A helical surface of leucines, phenylalanines and methionine, fringed with charged residues, poses a problem of fit: a binder has to cover the greasy side chains without crowding them or stranding a charge. Such was the site on this target, a bacterial C-methyltransferase domain-containing protein. All structures were modelled, and each effect on binding was a computational judgment of the predicted interface, not a measurement.

Target sequence: MNSFMESLRDVERKVDHLLKAQRIVIFGASSGGLQALEMLNNLNKSPSFFTDNDQGKWEKYVNGIRVVPPTELKVIDPDVIIIGSKVYEDEMMEQLSSYGLRDRAYSLDFLELLLMGKFLSRLFEKLR

Starting binder, a 63-residue minibinder: MEELEKRALRALRKFEKENPELVKELRENDPDGFIIVLVGIVAAETGDPRLKRFHDILVKRFQ

The two are predicted to dock like this:
Amino acid sequence: MNSFMESLRDVERKVDHLLKAQRIVIFGASSGGLQALEMLNNLNKSPSFFTDNDQGKWEKYVNGIRVVPPTELKVIDPDVIIIGSKVYEDEMMEQLSSYGLRDRAYSLDFLELLLMGKFLSRLFEKLR
Amino acid sequence: MEELEKRALRALRKFEKENPELVKELRENDPDGFIIVLVGIVAAETGDPRLKRFHDILVKRFQ
């Protein structure tokens, strides 16, 4: 079953890309964004910023991380953007596409996959 | 949590100890199936719904 091994290698490549990322932004500074933050922390990563469409959140801090206007994303030029909402994922992806940044976007579901893959890899390493 | 990790690891070691010929055959001849079996054991032992969904996806893709 070579396709399962190819899927694992694709996950590993995406994990490597995330681990090499220097500037990570979480899009969404509410419950989904906090879930994304927790998952990133479990991968030993920290976002540089949150961003959110709600003006009331701009320039405030969520868990010590500044929330920036989405229009700053073009200047920030993040390596990775985590979509902090399953409900609004499609709309957020379309918004990032308008900035030319869709190819840098990772979903919450993908982050869950990475986290589970890391956990399983550690278990299988210890099984030896 | 470390306690869940330890329980999962104990269940995996028990499976290998109780099924040495199956483990040898899977490792050598069906490594994808071996991984799927191990993920299934971990999902069952931990009760983690994310691992159960992942296992279900793997089973469907590689039937």

Helices 1, 3 and 4 of the binder met the target along Glu112 to Leu127 and at Phe4. Every mutation was made in the reference, the best binder so far, which at first was the starting sequence.

## Design 1: positions 32 and 37

Aspartate 32 to asparagine was paired with valine 37 to threonine, both in helix 3. Asp32 had rested against target Phe4, while Val37 had no stable partner on the target.

The double mutant was predicted to bind more avidly and became the reference. Neither new residue held a lasting target contact, and binder Leu58 also left Phe4. Removing a charge beside an aromatic ring may have helped, but the two effects could not be separated.

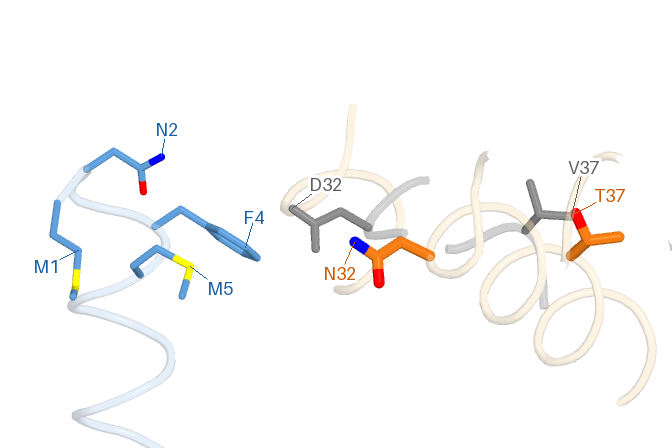
Aspartate 32 to asparagine and valine 37 to threonine near target Met1, Asn2, Phe4 and Met5, with old side chains gray, new ones orange and target residues blue. Here and below, any dashes link polar atoms that lie close in one sampled model; the text goes by what most predictions agree on, which may be fewer bonds.

## Design 2: positions 5 and 27

Glutamate 5 to proline came with arginine 27 to histidine. Glu5, in helix 1, had touched target Phe119 and Leu123 and formed a salt bridge with Lys126. Arg27, in helix 2, lay near the like charge of target Arg128.

With these mutations, the protein became a far weaker binder in the prediction. It could not be placed reliably on the target. Proline disrupts helices and cannot form a salt bridge, making it a plausible but unproven cause.

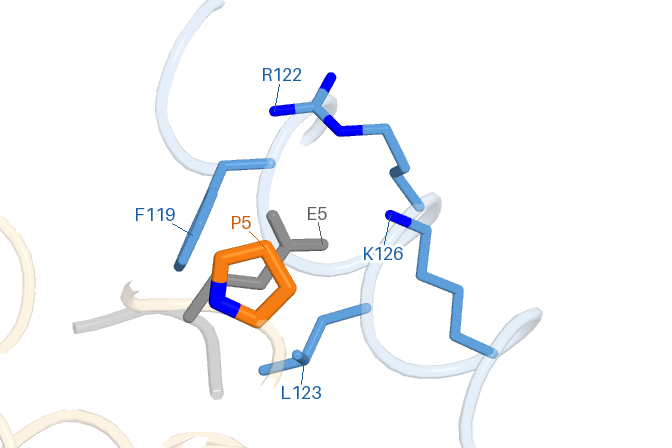
Glutamate 5 to proline, overlaid on the earlier pose, with target Phe119, Arg122, Leu123 and Lys126.

## Design 3: position 27

Arginine 27 to phenylalanine removed the positive charge near target Arg128.

The computed call was that binding went down. The binding mode was uncertain, so contacts offered no explanation. Relieving an apparent repulsion was evidently not enough.

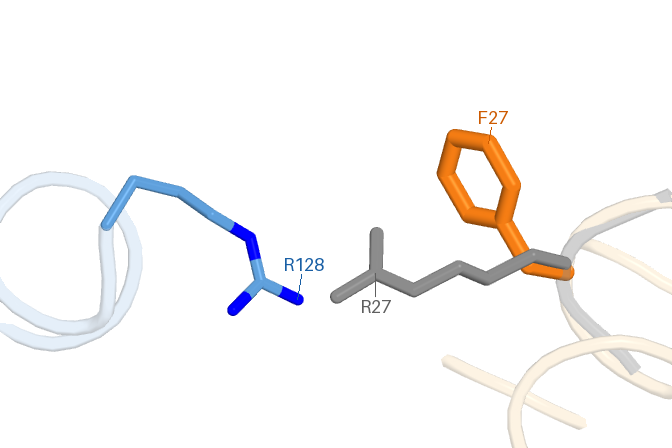
Arginine 27 to phenylalanine, superimposed on the earlier pose, beside target Arg128.

## Design 4: position 39

Valine 39 to serine changed a helix 3 residue that had pressed against target Leu120 and Phe124.

Judged against the reference, the mutation conferred improved predicted binding, and it was kept. Ser39 touched only Leu120. Binder Met1 and Leu4 gained contact with target Phe119, while Glu16 left target Leu127 and Arg27 moved away from target Arg128. The smaller side chain may have let the binder settle differently.

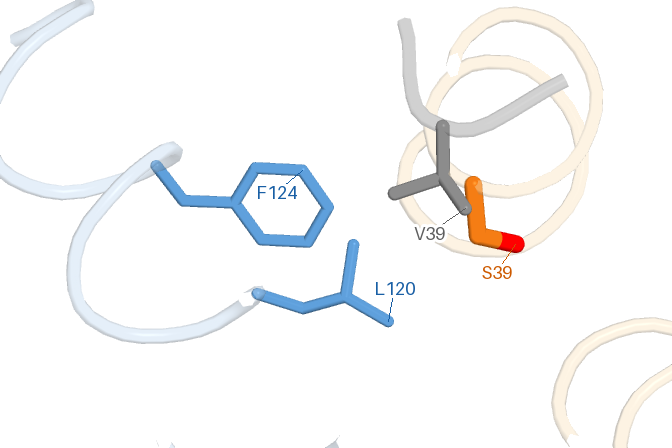
Valine 39 to serine with target Leu120 and Phe124.

## Design 5: positions 8 and 53

Alanine 8 to phenylalanine was combined with arginine 53 to asparagine. Ala8 had nestled against target Phe119 and Leu123, and Arg53, in helix 4, had formed a salt bridge with target Glu112.

This mutant was expected to bind far less avidly than the reference. No trustworthy complex emerged. Either crowding by the ring or loss of the charge pair could have been responsible.

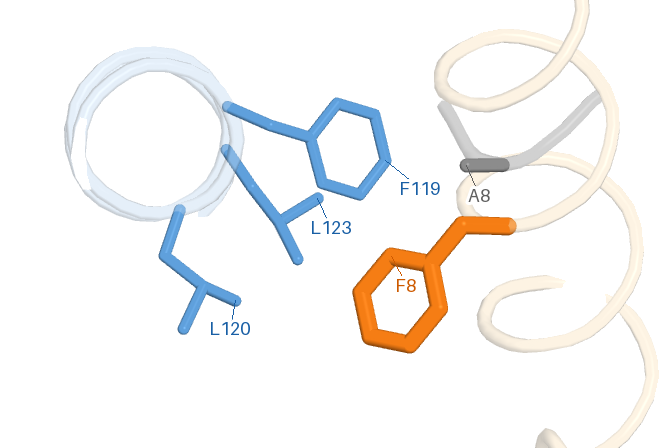
Alanine 8 to phenylalanine among target Phe119, Leu120 and Leu123.

## Design 6: position 53

Arginine 53 to asparagine was made alone, again at the salt bridge to target Glu112.

The modelled binder was neither appreciably tighter nor weaker, and the reference stood. Asn53 only grazed Glu112, so the bridge appeared dispensable. This pointed to Phe8 as the trouble in design 5, probably because the space fitted little more than a methyl group.

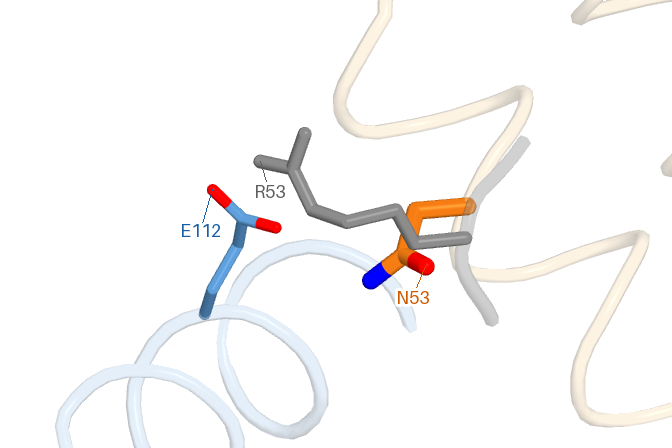
Arginine 53 to asparagine opposite target Glu112.

## Design 7: positions 31 and 53

Proline 31 to glutamate accompanied arginine 53 to leucine. Pro31, in helix 3, had no persistent target contact, and Arg53 had paired with target Glu112.

The prediction had binding sharply down. The model found no convincing placement. Since asparagine had been tolerated, the lost bridge alone was an unlikely cause; a greasy residue beside Glu112 or removal of the proline might have mattered.

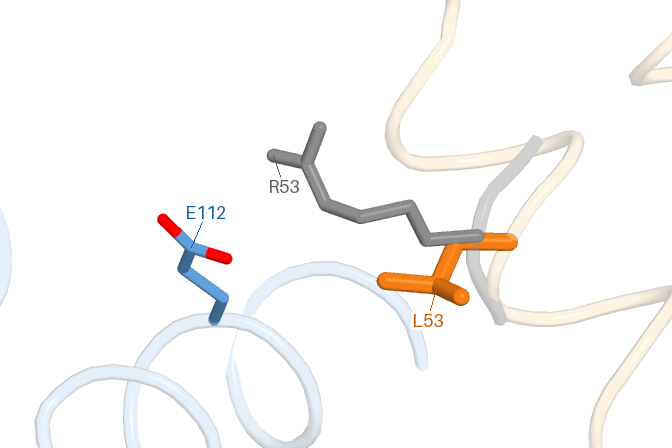
Arginine 53 to leucine next to target Glu112.

## Design 8: position 39

Serine 39 to isoleucine enlarged the side chain facing target Leu120.

The mutation conferred diminished computed binding. Ile39 reached both Leu120 and Phe124, and binder Glu16 returned to target Leu127. However, binder Leu4, Ile35 and Arg50 lost their respective contacts with target Phe119, Phe124 and Met116. As with valine, branched bulk here seemed to cost packing elsewhere.

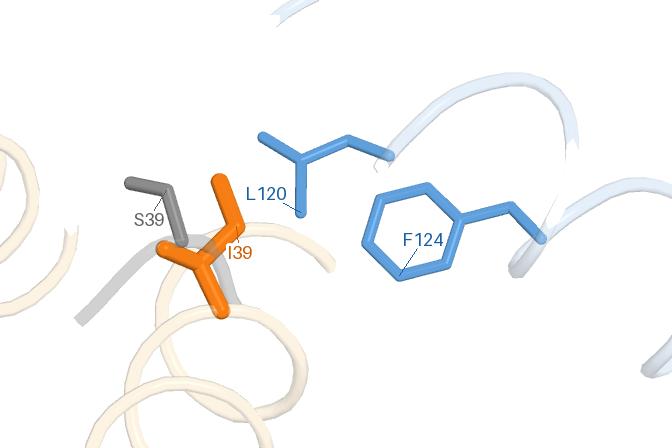
Serine 39 to isoleucine with target Leu120 and Phe124.

## Design 9: positions 4 and 61

Leucine 4 to tyrosine was paired with arginine 61 to tyrosine. Binder Leu4 had leaned on target Phe119, and Arg61, in helix 4, had hydrogen-bonded to target Ser7.

The mutant was predicted to bind less avidly. Tyr4 still met Phe119, Tyr61 lay against target Phe4 without the hydrogen bond, and binder Phe34 picked up target Phe124. The contacts did not reveal which tyrosine was costly.

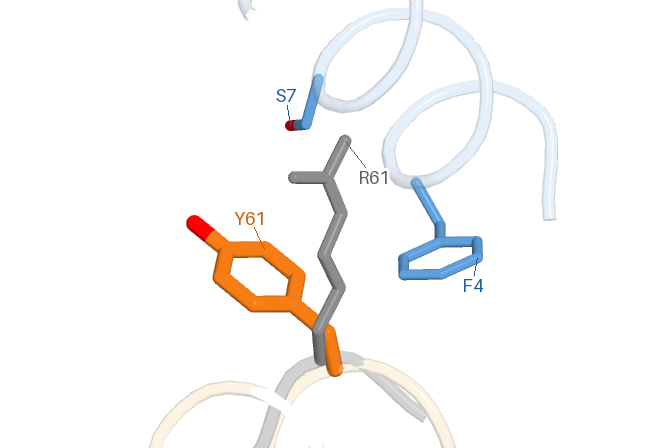
Arginine 61 to tyrosine near target Phe4 and Ser7, with the old binder laid onto the new pose.

## Design 10: position 57

Isoleucine 57 to alanine trimmed a helix 4 residue that had sat against target Leu113.

Once alanine was introduced, the design became a much tighter binder in the model and took over as the reference. Ala57 merely brushed Leu113, and no new contact accounted for the gain. Alanine favors helices and may also have relieved crowding.

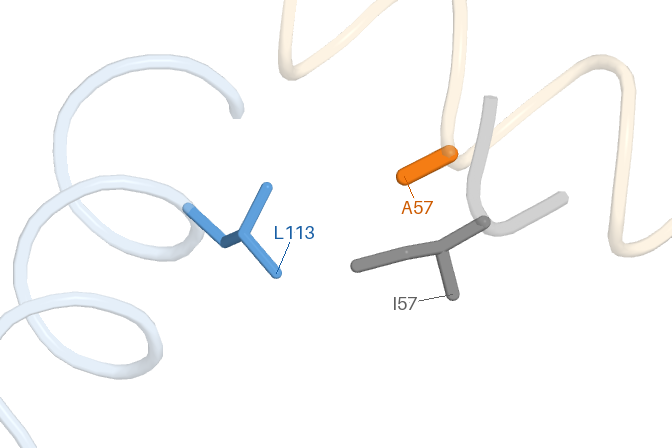
Isoleucine 57 to alanine facing target Leu113.

## Design 11: positions 22 and 51

Leucine 22 to glutamate came with leucine 51 to valine. Leu22, in helix 2, had no regular target contact, whereas Leu51, in helix 4, had covered target Met116, Phe119 and Leu120.

By the computed call, binding was down. Glu22 also stayed clear of the target, and Val51 scarcely reached Met116. Binder Ala8, Ser39 and Val42 lost contacts with target Phe119, Leu120 and Leu123, respectively. Valine was probably too short, although Glu22 might have disturbed the fold.

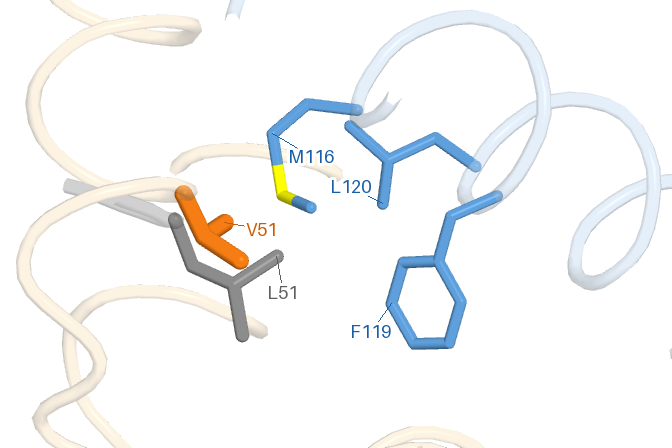
Leucine 51 to valine with target Met116, Phe119 and Leu120.

## Design 12: position 5

Glutamate 5 to tyrosine replaced a residue that had touched target Phe119 and formed a salt bridge with Lys126.

The mutation conferred essentially no change in predicted binding and was not kept. Tyr5 lay against target Phe119, Arg122 and Leu123, and binder Glu2 gained a salt bridge to Arg122. These contacts apparently offset the lost charge pair.

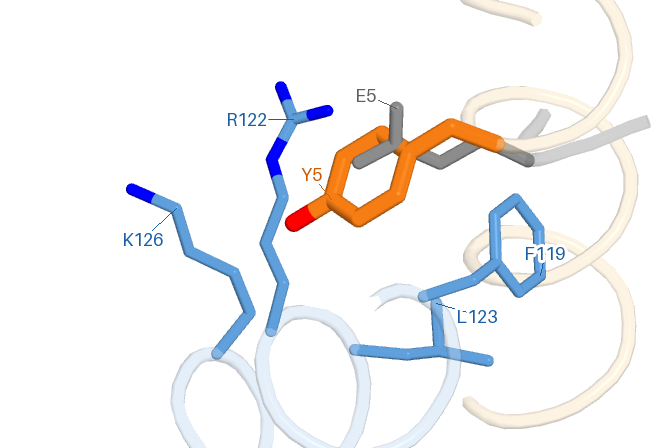
Glutamate 5 to tyrosine among target Phe119, Arg122, Leu123 and Lys126.

## Design 13: position 53

Arginine 53 to tyrosine changed the partner of target Glu112, which in this reference also lay near the like charge of target Lys86.

The mutant was expected to bind far less avidly. Its position on the target was unresolved. Together with the asparagine and leucine designs, this suggested that the spot tolerated a small polar residue better than a bulky, largely nonpolar one.

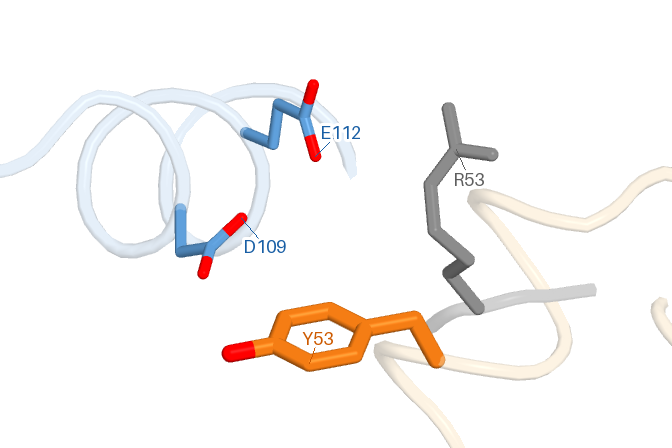
Arginine 53 to tyrosine near target Asp109 and Glu112.

## Design 14: positions 12 and 61

Leucine 12 to histidine was combined with arginine 61 to valine. Leu12, in helix 1, had fitted against target Leu123 and Phe124, while Arg61 now only skimmed target Phe4, Ser7 and Leu8.

With both mutations, the modelled binder became weaker. His12 touched target Leu127 instead, and Val61 met Phe4. Binder Leu38 shifted from Phe124 to Leu123 and Leu127, Ile35 left Phe124, and Ser39 left target Leu120. A polar ring may have suited this greasy patch poorly, though its effect was not isolated.

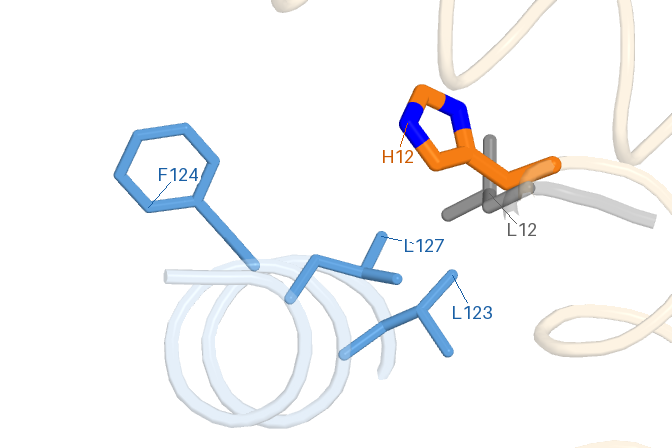
Leucine 12 to histidine with target Leu123, Phe124 and Leu127.

## Design 15: positions 53 and 54

Arginine 53 to glutamate accompanied phenylalanine 54 to tyrosine. Arg53 had paired with target Glu112, and Phe54 had lain across target Leu113, Met116, Gly117 and Leu120.

The call from the model was that binding fell steeply. No dependable structure of the complex resulted. Glu53 could have repelled Glu112, and Tyr54 could have buried an unpaired hydroxyl.

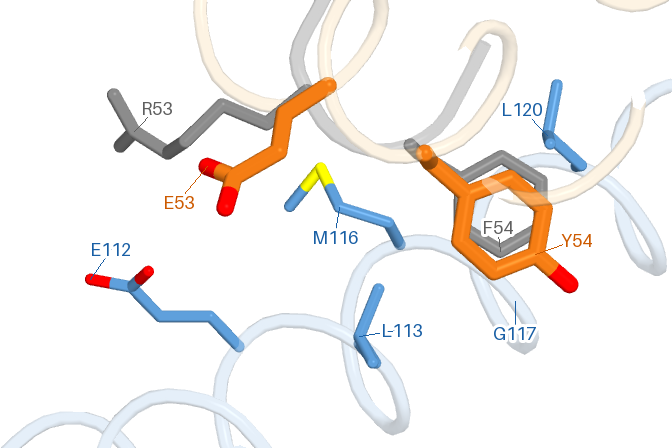
Phenylalanine 54 to tyrosine and arginine 53 to glutamate with target Glu112, Leu113, Met116, Gly117 and Leu120.

## Design 16: position 12

Leucine 12 to tyrosine was made alone, at the contact with target Leu123 and Phe124.

Relative to the reference, it conferred diminished predicted binding. Like histidine, Tyr12 turned to target Leu127. Binder Leu38 gained Leu123, but Val42 lost it, and both Ser39 and Val42 left target Leu120. Neither ring seemed able to fill leucine's place.

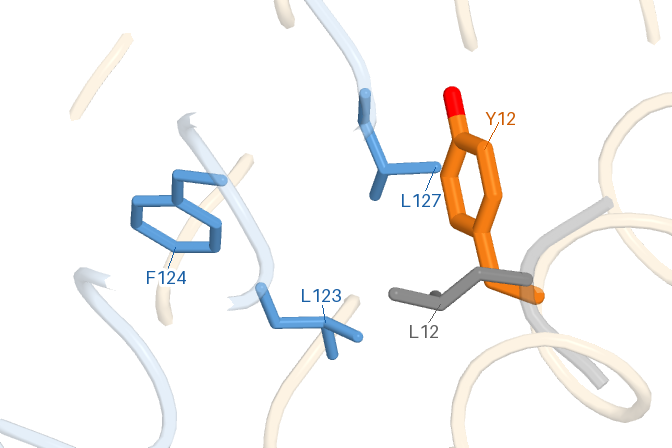
Leucine 12 to tyrosine with target Leu123, Phe124 and Leu127.

## Design 17: positions 54 and 61

Phenylalanine 54 to leucine was paired with arginine 61 to phenylalanine. Phe54 had covered target Leu113, Met116, Gly117 and Leu120, and Arg61 had made only glancing contact with target Phe4, Ser7 and Leu8.

The mutant was predicted to bind more avidly and became the reference. Leu54 kept the same partners, and Phe61 settled onto Phe4, Ser7 and Leu8. Binder Leu9, Ile35 and Val42 gave up contacts with target Leu123, Phe124 and Leu120, respectively. Better coverage around Phe4 was a plausible reason, but neither mutation was tested alone.

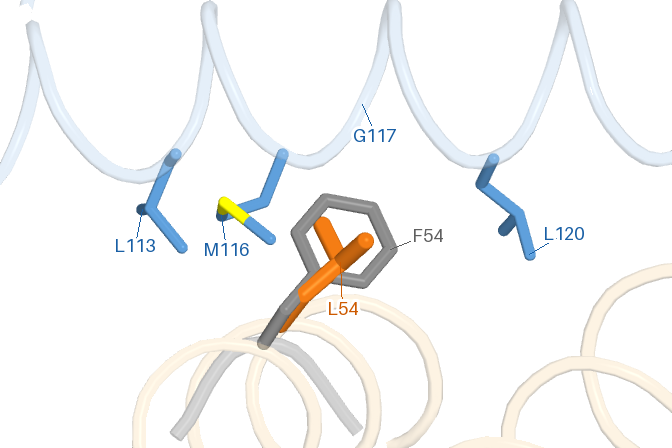
Phenylalanine 54 to leucine against target Leu113, Met116, Gly117 and Leu120.

## What the predictions favored

Design 17 was the best overall, carrying Asn32, Thr37, Ser39, Leu54, Ala57 and Phe61. Its interface was modelled with confidence, and its predicted binding far exceeded that of the start.

Final binder: MEELEKRALRALRKFEKENPELVKELRENDPNGFIITLSGIVAAETGDPRLKRLHDALVKFFQ

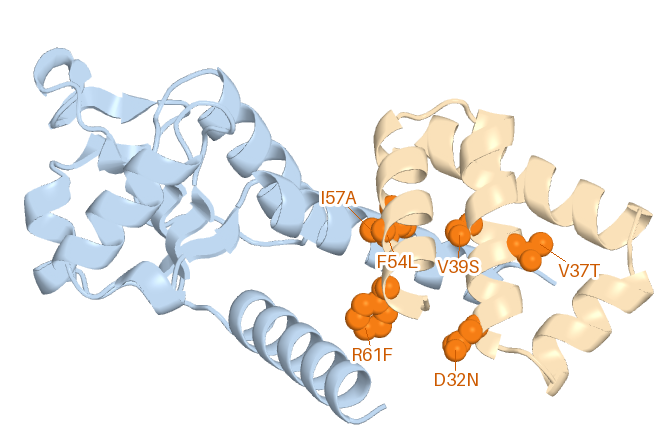
The final complex, with the target pale blue, the binder pale orange and side chains that differ from the start as orange spheres.

The predictions favored closely fitted nonpolar side chains over the target's hydrophobic face: binder Leu12 on Leu123 and Phe124, Leu51 on Met116 and Phe119, and Leu54 on Leu113, Met116, Gly117 and Leu120. Binder Phe61 covered target Phe4, Ser7 and Leu8, though its benefit was seen only alongside Leu54. Small residues were preferred at binder positions 8, 39 and 57, opposite target Phe119 and Leu123, Leu120, and Leu113, respectively.

At the rim, binder Glu5 paired with target Arg122 and Lys126, Arg53 paired with target Glu112, and Arg13 hydrogen-bonded to the backbone of target Lys126. The salt bridges seemed replaceable, by tyrosine at 5 or asparagine at 53. The predictions argued against aromatic rings at binder positions 8, 12, 27 and 53 and branched bulk at 39 and 57. On the weaker evidence of paired mutations, they also discouraged proline at 5, valine at 51, leucine or glutamate at 53, and tyrosine at 54.